# A nanobody against Tn3 resolvase

The starting design is a 117-residue nanobody (VHH) that sits against a largely helical surface of transposon Tn3 resolvase, a bacterial site-specific recombinase. All structures and binding outcomes described here are computed predictions, with no experimental measurement behind them.

Target sequence: MRLFGYARVSTSQQSLDLQVRALKDAGVKANRIFTDKASGSSTDREGLDLLRMKVEEGDVILVKKLDRLGRDTADMIQLIKEFDAQGVAVRFIDDGISTDGDMGQMVVTILSAVHRLNAGGS

Starting nanobody: QLQLVESGGGLVQAGGSLRLSCTASGSIELMGWFRQGPGKEREFVAYIRWSTGSTYYADSVKGRFTISRDNAKNTLYLQMNSLKSEDTAVYYCAAPGALPDDKPRVWGKGTRVTVSS

Structure prediction before any mutation:
Amino acid sequence: MRLFGYARVSTSQQSLDLQVRALKDAGVKANRIFTDKASGSSTDREGLDLLRMKVEEGDVILVKKLDRLGRDTADMIQLIKEFDAQGVAVRFIDDGISTDGDMGQMVVTILSAVHRLNAGGS
Amino acid sequence: QLQLVESGGGLVQAGGSLRLSCTASGSIELMGWFRQGPGKEREFVAYIRWSTGSTYYADSVKGRFTISRDNAKNTLYLQMNSLKSEDTAVYYCAAPGALPDDKPRVWGKGTRVTVSS
Repeated sequence: MRLFGYARVSTSQQSLDLQVRALKDAGVKANRIFTDKASGSSTDREGLDLLRMKVEEGDVILVKKLDRLGRDTADMIQLIKEFDAQGVAVRFIDDGISTDGDMGQMVVTILSAVHRLNAGGS
Repeated sequence: QLQLVESGGGLVQAGGSLRLSCTASGSIELMGWFRQGPGKEREFVAYIRWSTGSTYYADSVKGRFTISRDNAKNTLYLQMNSLKSEDTAVYYCAAPGALPDDKPRVWGKGTRVTVSS
């Protein structure tokens, strides 16, 4: 099991530094922390792209808060589903949410169902 | 569902060049190359973001390998120059798990590259 970290801000380097510190305090090695400073545009997500390519089955991604992953709720859910399909768990430190463990599959299922209802289903 | 097919592997002498191709059967957002040498773990080589052409390379291949894509052919390329014996591996193209099907990471079947010294 390898721990990875992801941090994202739109404007503040100080806010980015706080996220990186929280990830290090949680045990993530510095070379496994990926960051983005972005408006939320998909074209500005180099850190997330590299993370998505490097993680493998059994890995865990730590993120400080729900709103630090993805541009919006739909994008966050899509990312969580992508990682779950690869056997990669996501843990949100401040929110206390994990996609692995006893409740992990329920969390993924609930998020997926909420996304389908909001997107008009299919 | 997304399918990936690699080609272009072969035998080449050290210092030589080879170009690998990977044709995708579906929508691509992010796509890249991995390799697995004899008795080694699979390692990341390079990726490209399809929409922007933005690239990233592993340190072991920077300056020698170039990743590119052709939108019209839905094809990813890896140009490998200044090849070394250490580059001998099976090369796989890969994409993150494909939308919308909750599938694991999509892998090609691999293409073998042998660099003789």

Residues are numbered sequentially along each chain, without an antibody numbering scheme. Binder residues L30, F34, Y47, P96 and R105 gather around target M53, while binder F44 and Y47 rest on target L50. Salt bridges join binder E29 to target R52, binder R49 to target D49, and binder D102 to target K81. Each variant is made from, and compared with, the best design so far, called the template.

## Around target L50 and M53

Y56L replaces a binder tyrosine that only grazes target E46 and L50. The variant is inferior by the score, and Y56 stays. The model cannot place this variant with confidence, and the tyrosine's faint contacts do little to explain the loss.

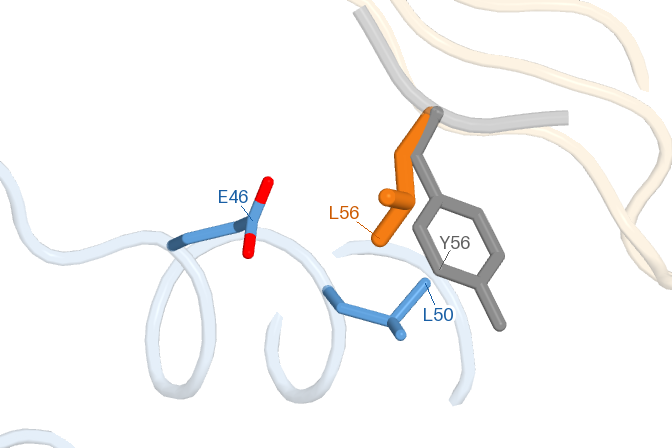
Y56L beside target E46 and L50, with the old side chain in gray, the new one in orange and target residues in blue. Only one of the repeated predictions is pictured each time, with dashes for its possible hydrogen bonds; a bond that most other predictions lack is treated as absent in the text.

Binder R105 donates hydrogen bonds to the backbone of target R52, M53 and V55 and lies against M53 and Q86. With R105T, predicted affinity decreases, and no reliable pose emerges. Threonine is probably too short to reach the backbone carbonyls, and it lacks the positive charge that suits them.

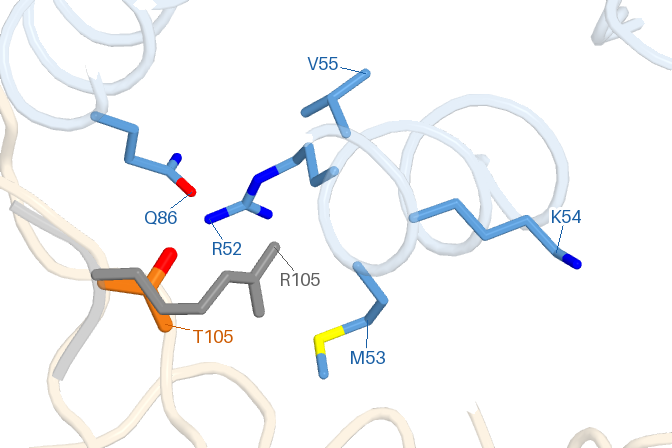
R105T laid onto the template's pose, with target R52, M53, K54, V55 and Q86.

K103D reverses the charge of a binder lysine at the fringe of target A85 and Q86. This variant is less likely to bind, by the model, and is set aside. Its placement is uncertain, but an aspartate could be repelled by acidic residues in that region, such as target E82.

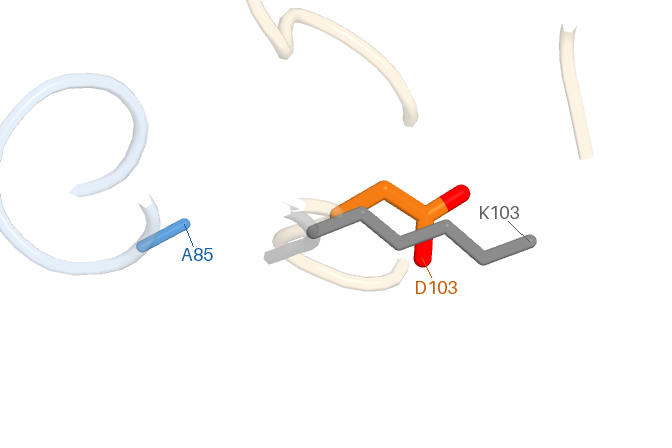
K103D near target A85.

G32I puts a branched side chain where the binder's glycine has only marginal contact with target M53. The substitution is predicted to diminish binding, so the template keeps G32. With no dependable pose, one can only infer that isoleucine crowds the residues around the methionine or strains the nanobody's own fold.

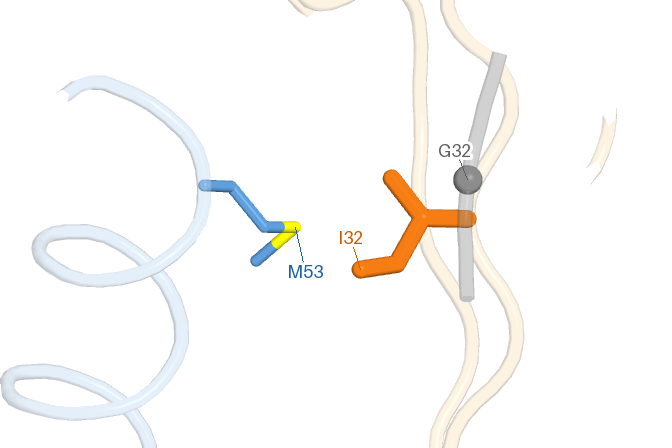
G32I next to target M53.

R105K exchanges one basic side chain for another, at the binder position that bonds to the backbone of target R52, M53 and V55. Predicted affinity increases, and the variant becomes the template. The lysine bonds to the backbone of target M53 and V55 and still lies against M53, although the contacts with R52 and Q86 are absent in this structure. Its compact ammonium group may fit among the carbonyls more easily than a broad guanidinium, while retaining the reach and charge that threonine lacks.

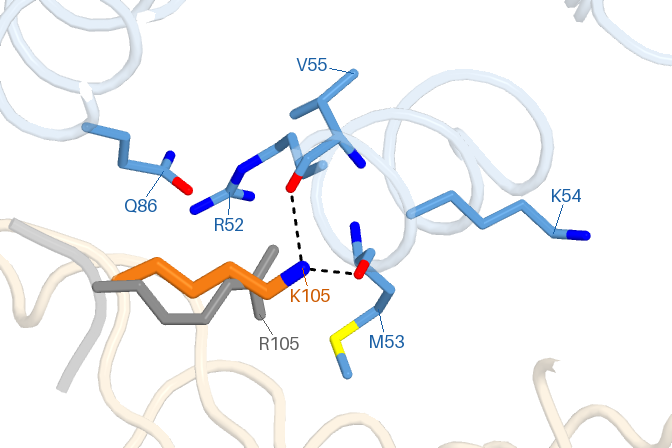
R105K with target R52, M53, K54, V55 and Q86.

## Between target R52 and the E82–Q86 helix

Binder P104 just brushes target A85 and Q86, and P104W replaces it with the largest aromatic side chain. The variant is far inferior by the score and is not kept. The model finds no convincing arrangement for the complex. The indole may be too bulky here, perhaps displacing the loop that carries binder K105.

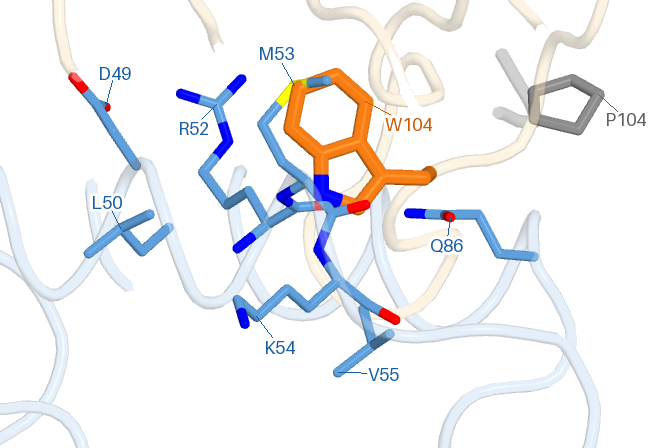
P104W laid onto the template's pose, with target residues including R52, M53, V55 and Q86.

K103Q/K105A removes two binder lysines: K103, which lightly touches target A85, and K105, which bonds to the backbone of target M53 and V55. Predicted affinity decreases sharply, and both lysines stay. The variant has no trustworthy pose. Alanine's inability to make those hydrogen bonds is a plausible cause, consistent with R105T, but the effects of the two substitutions cannot be separated.

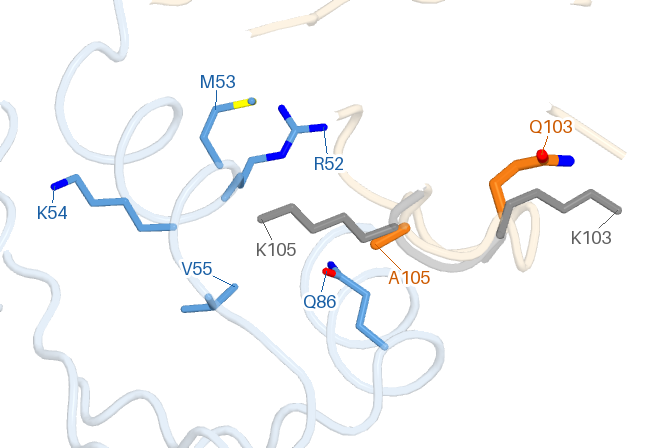
K103Q/K105A laid onto the template's pose, with target R52, M53, K54, V55 and Q86.

P96I/P104M replaces two binder prolines, the first resting on target M53 and the second skimming target A85 and Q86. The pair is predicted to boost binding and is carried into the template. Binder I96 contacts both R52 and M53 of the target, and binder M104 settles against target A85. Elsewhere, binder K103 now lies on target E82, while like charges draw close: binder K103 to target R52, and binder E29 to target D49. Added nonpolar contact and a less constrained loop may outweigh those repulsions, though neither substitution can be credited alone.

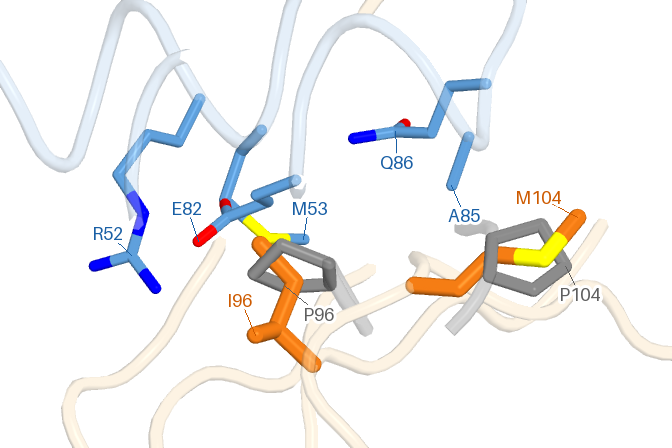
P96I/P104M with target R52, M53, E82, A85 and Q86.

I96Q puts an amide in place of the binder isoleucine that covers target R52 and M53. By the model, the variant is much less likely to bind, and I96 stays. Glutamine makes only glancing contact with target R52, E82 and Q86 and leaves M53. A new salt bridge from binder R49 to target D44 apparently cannot make up for the lost hydrophobic packing.

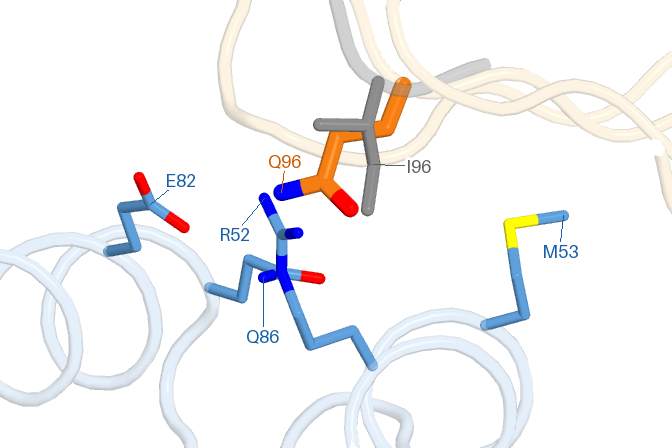
I96Q among target R52, M53, E82 and Q86.

D101E lengthens an acidic binder residue that has no persistent contact with the target. Predicted affinity is essentially unchanged, and the template keeps D101. The glutamate finds no steady partner either, which probably explains why the extra methylene matters so little.

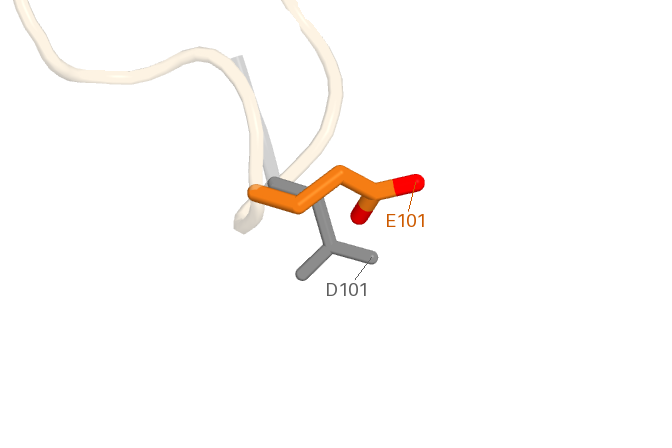
D101E, with no target residue close enough to be drawn.

In the template, binder K103 lies against target E82 and near the positive charge of target R52. K103R is about level by the score, so the lysine remains. Arginine forms a salt bridge with target E82 but is still close to R52. An exposed ion pair often gains little over hydration by water, and this result, together with K103D, suggests that the sign of the charge matters more than the group carrying it.

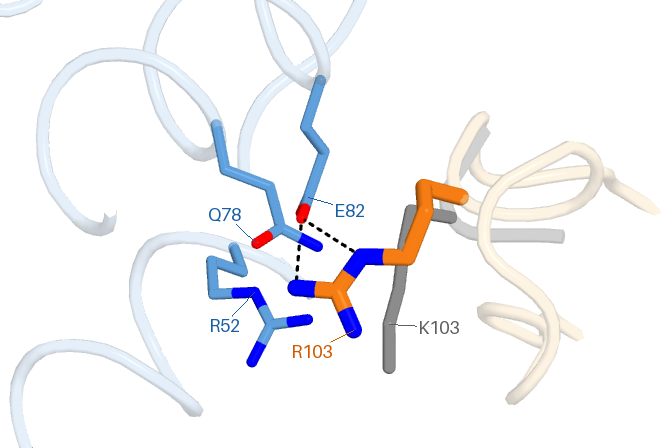
K103R with target R52, Q78 and E82.

## The nonpolar surface at target M53

Y47V trims a binder tyrosine that spans target L50 and M53 to a small branched side chain. The variant is superior by the score and becomes the template. Valine keeps the contact with target M53 and gives up L50, so the contacts alone do not explain the gain. A smaller residue may let the neighboring surfaces seat more comfortably.

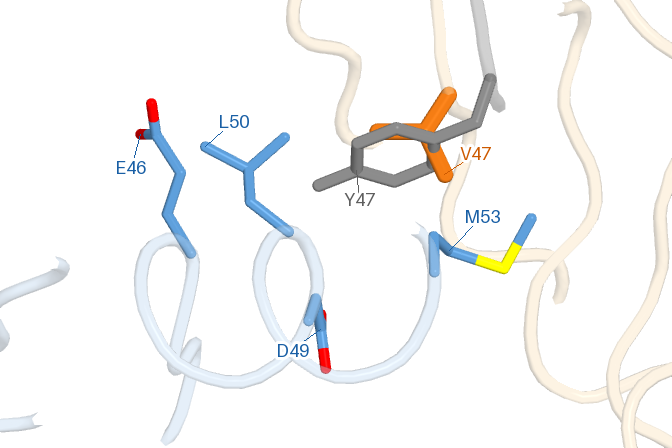
Y47V facing target E46, D49, L50 and M53.

I96L moves the branch point of the binder side chain lying on target R52 and M53. Predicted affinity decreases, and isoleucine is retained. Leucine touches the same target residues and has the same size, so the difference probably lies in finer matters of shape, or in how a β-branched residue supports the local backbone.

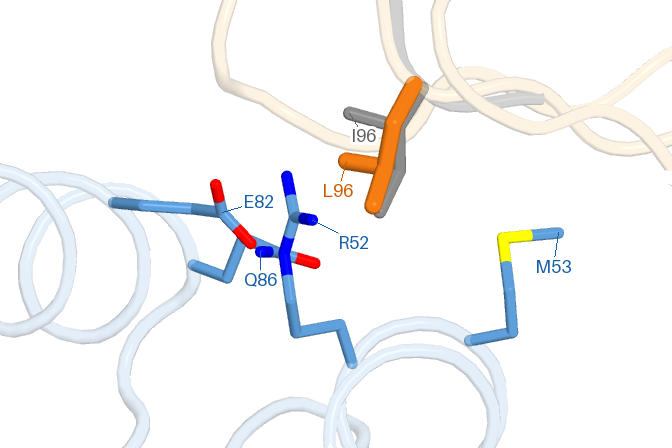
I96L with target R52, M53, E82 and Q86.

## Around target D49 and R52

Binder E29 forms a salt bridge with target R52, and E29W replaces its carboxylate with an indole. This substitution is predicted to diminish binding greatly and is not adopted. The model settles on no clear pose. Although aromatic rings can stack on arginine, that option seems to be a poor exchange for the ion pair here.

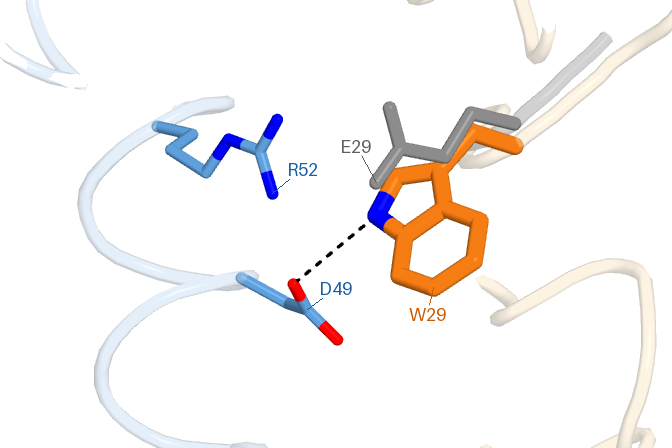
E29W beside target D49 and R52.

E29Y replaces the same partner of target R52 with an aromatic residue bearing a hydroxyl. The variant is far inferior by the score, and E29 stays. Tyrosine hydrogen-bonds to target D49 and lies against D49 and R52. Binder R49 gains a salt bridge with target D44 and moves away from target R52, while binder M104 gains contact with target A85. That these apparently favorable changes fail to compensate suggests that the negative charge opposite target R52 is what counts.

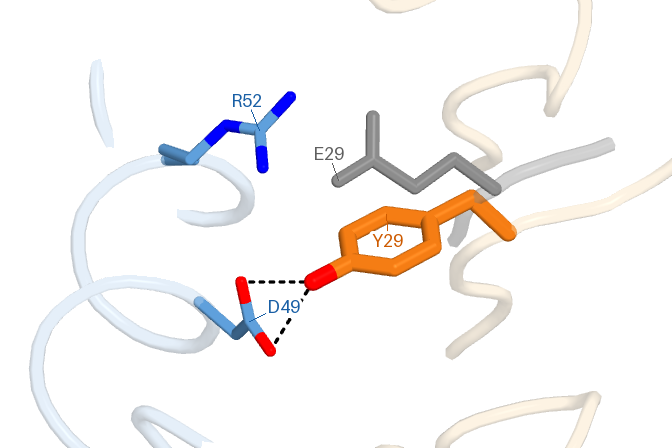
E29Y beside target D49 and R52.

R49D/K103N alters binder R49, which pairs with target D49, and binder K103, which rests on target E82; both also sit near the like-charged target R52. The model makes this variant far less likely to bind, and the template is unchanged. No pose can be assigned with confidence. The binder's new aspartate would presumably repel target D49, but the loss of the lysine may contribute as well.

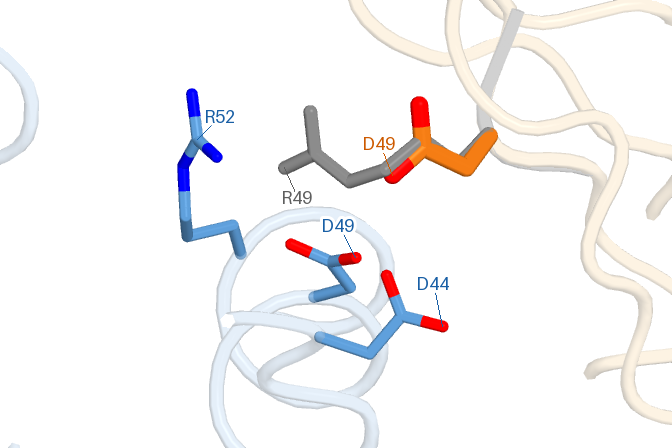
R49D from the R49D/K103N variant, laid onto the template's pose, with target D44, D49 and R52.

I96W introduces a broad ring where the binder's isoleucine meets target R52 and M53. Predicted affinity decreases steeply, so I96 remains. Tryptophan hydrogen-bonds to the backbone of target R52 and contacts R52, E82 and Q86, but no longer covers M53. Binder K105 also loses a hydrogen bond to the target R52 backbone that it makes in the current template. The ring seems too large for the isoleucine's niche and, like glutamine, gives up the methionine.

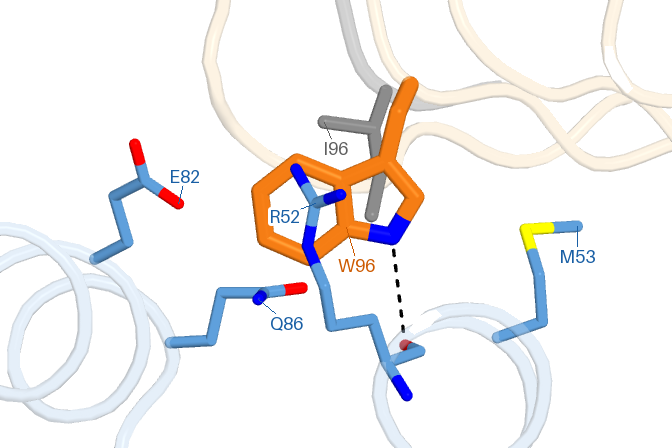
I96W among target R52, M53, E82 and Q86.

## The interface as a whole

The best design carries Y47V/P96I/P104M/R105K. It is far superior to the starting design by the score, and its interface is predicted with moderate confidence.

Its sequence: QLQLVESGGGLVQAGGSLRLSCTASGSIELMGWFRQGPGKEREFVAVIRWSTGSTYYADSVKGRFTISRDNAKNTLYLQMNSLKSEDTAVYYCAAIGALPDDKMKVWGKGTRVTVSS

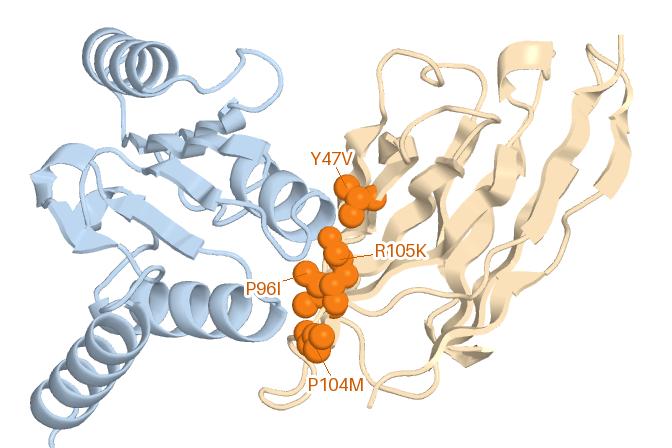
The whole final complex, with the target in pale blue, the binder in pale orange and the side chains that differ from the start as orange spheres.

The predictions favor a binder that surrounds target M53 with closely fitting nonpolar side chains, here L30, F34, V47 and I96. Binder F44 and Y56 extend the patch over target L50, while at the edges binder S54 bonds to target D44 and binder W107 rests on target E56. Fit appears to count for more than bulk: valine is preferred to tyrosine at binder position 47, and isoleucine to leucine, glutamine or tryptophan at 96. Methionine at 104 is supported only in combination with I96.

Around this patch, the predictions favor well-placed charges on the binder: an acid at 29 for target R52, and a lysine at 105 for the backbone of target R52, M53 and V55. Either lysine or arginine serves at 103, beside target E82. Arginine at 49, opposite target D49, also seems worth keeping, although it is never varied alone.

The changes to avoid in the binder, by the model, are aromatic residues at 29, short side chains at 105, aspartate at 103 and probably at 49, tryptophan at 104, isoleucine in place of G32, and leucine in place of Y56. New contacts elsewhere do not appear to repay the loss of packing on target M53 or of the salt bridge to target R52.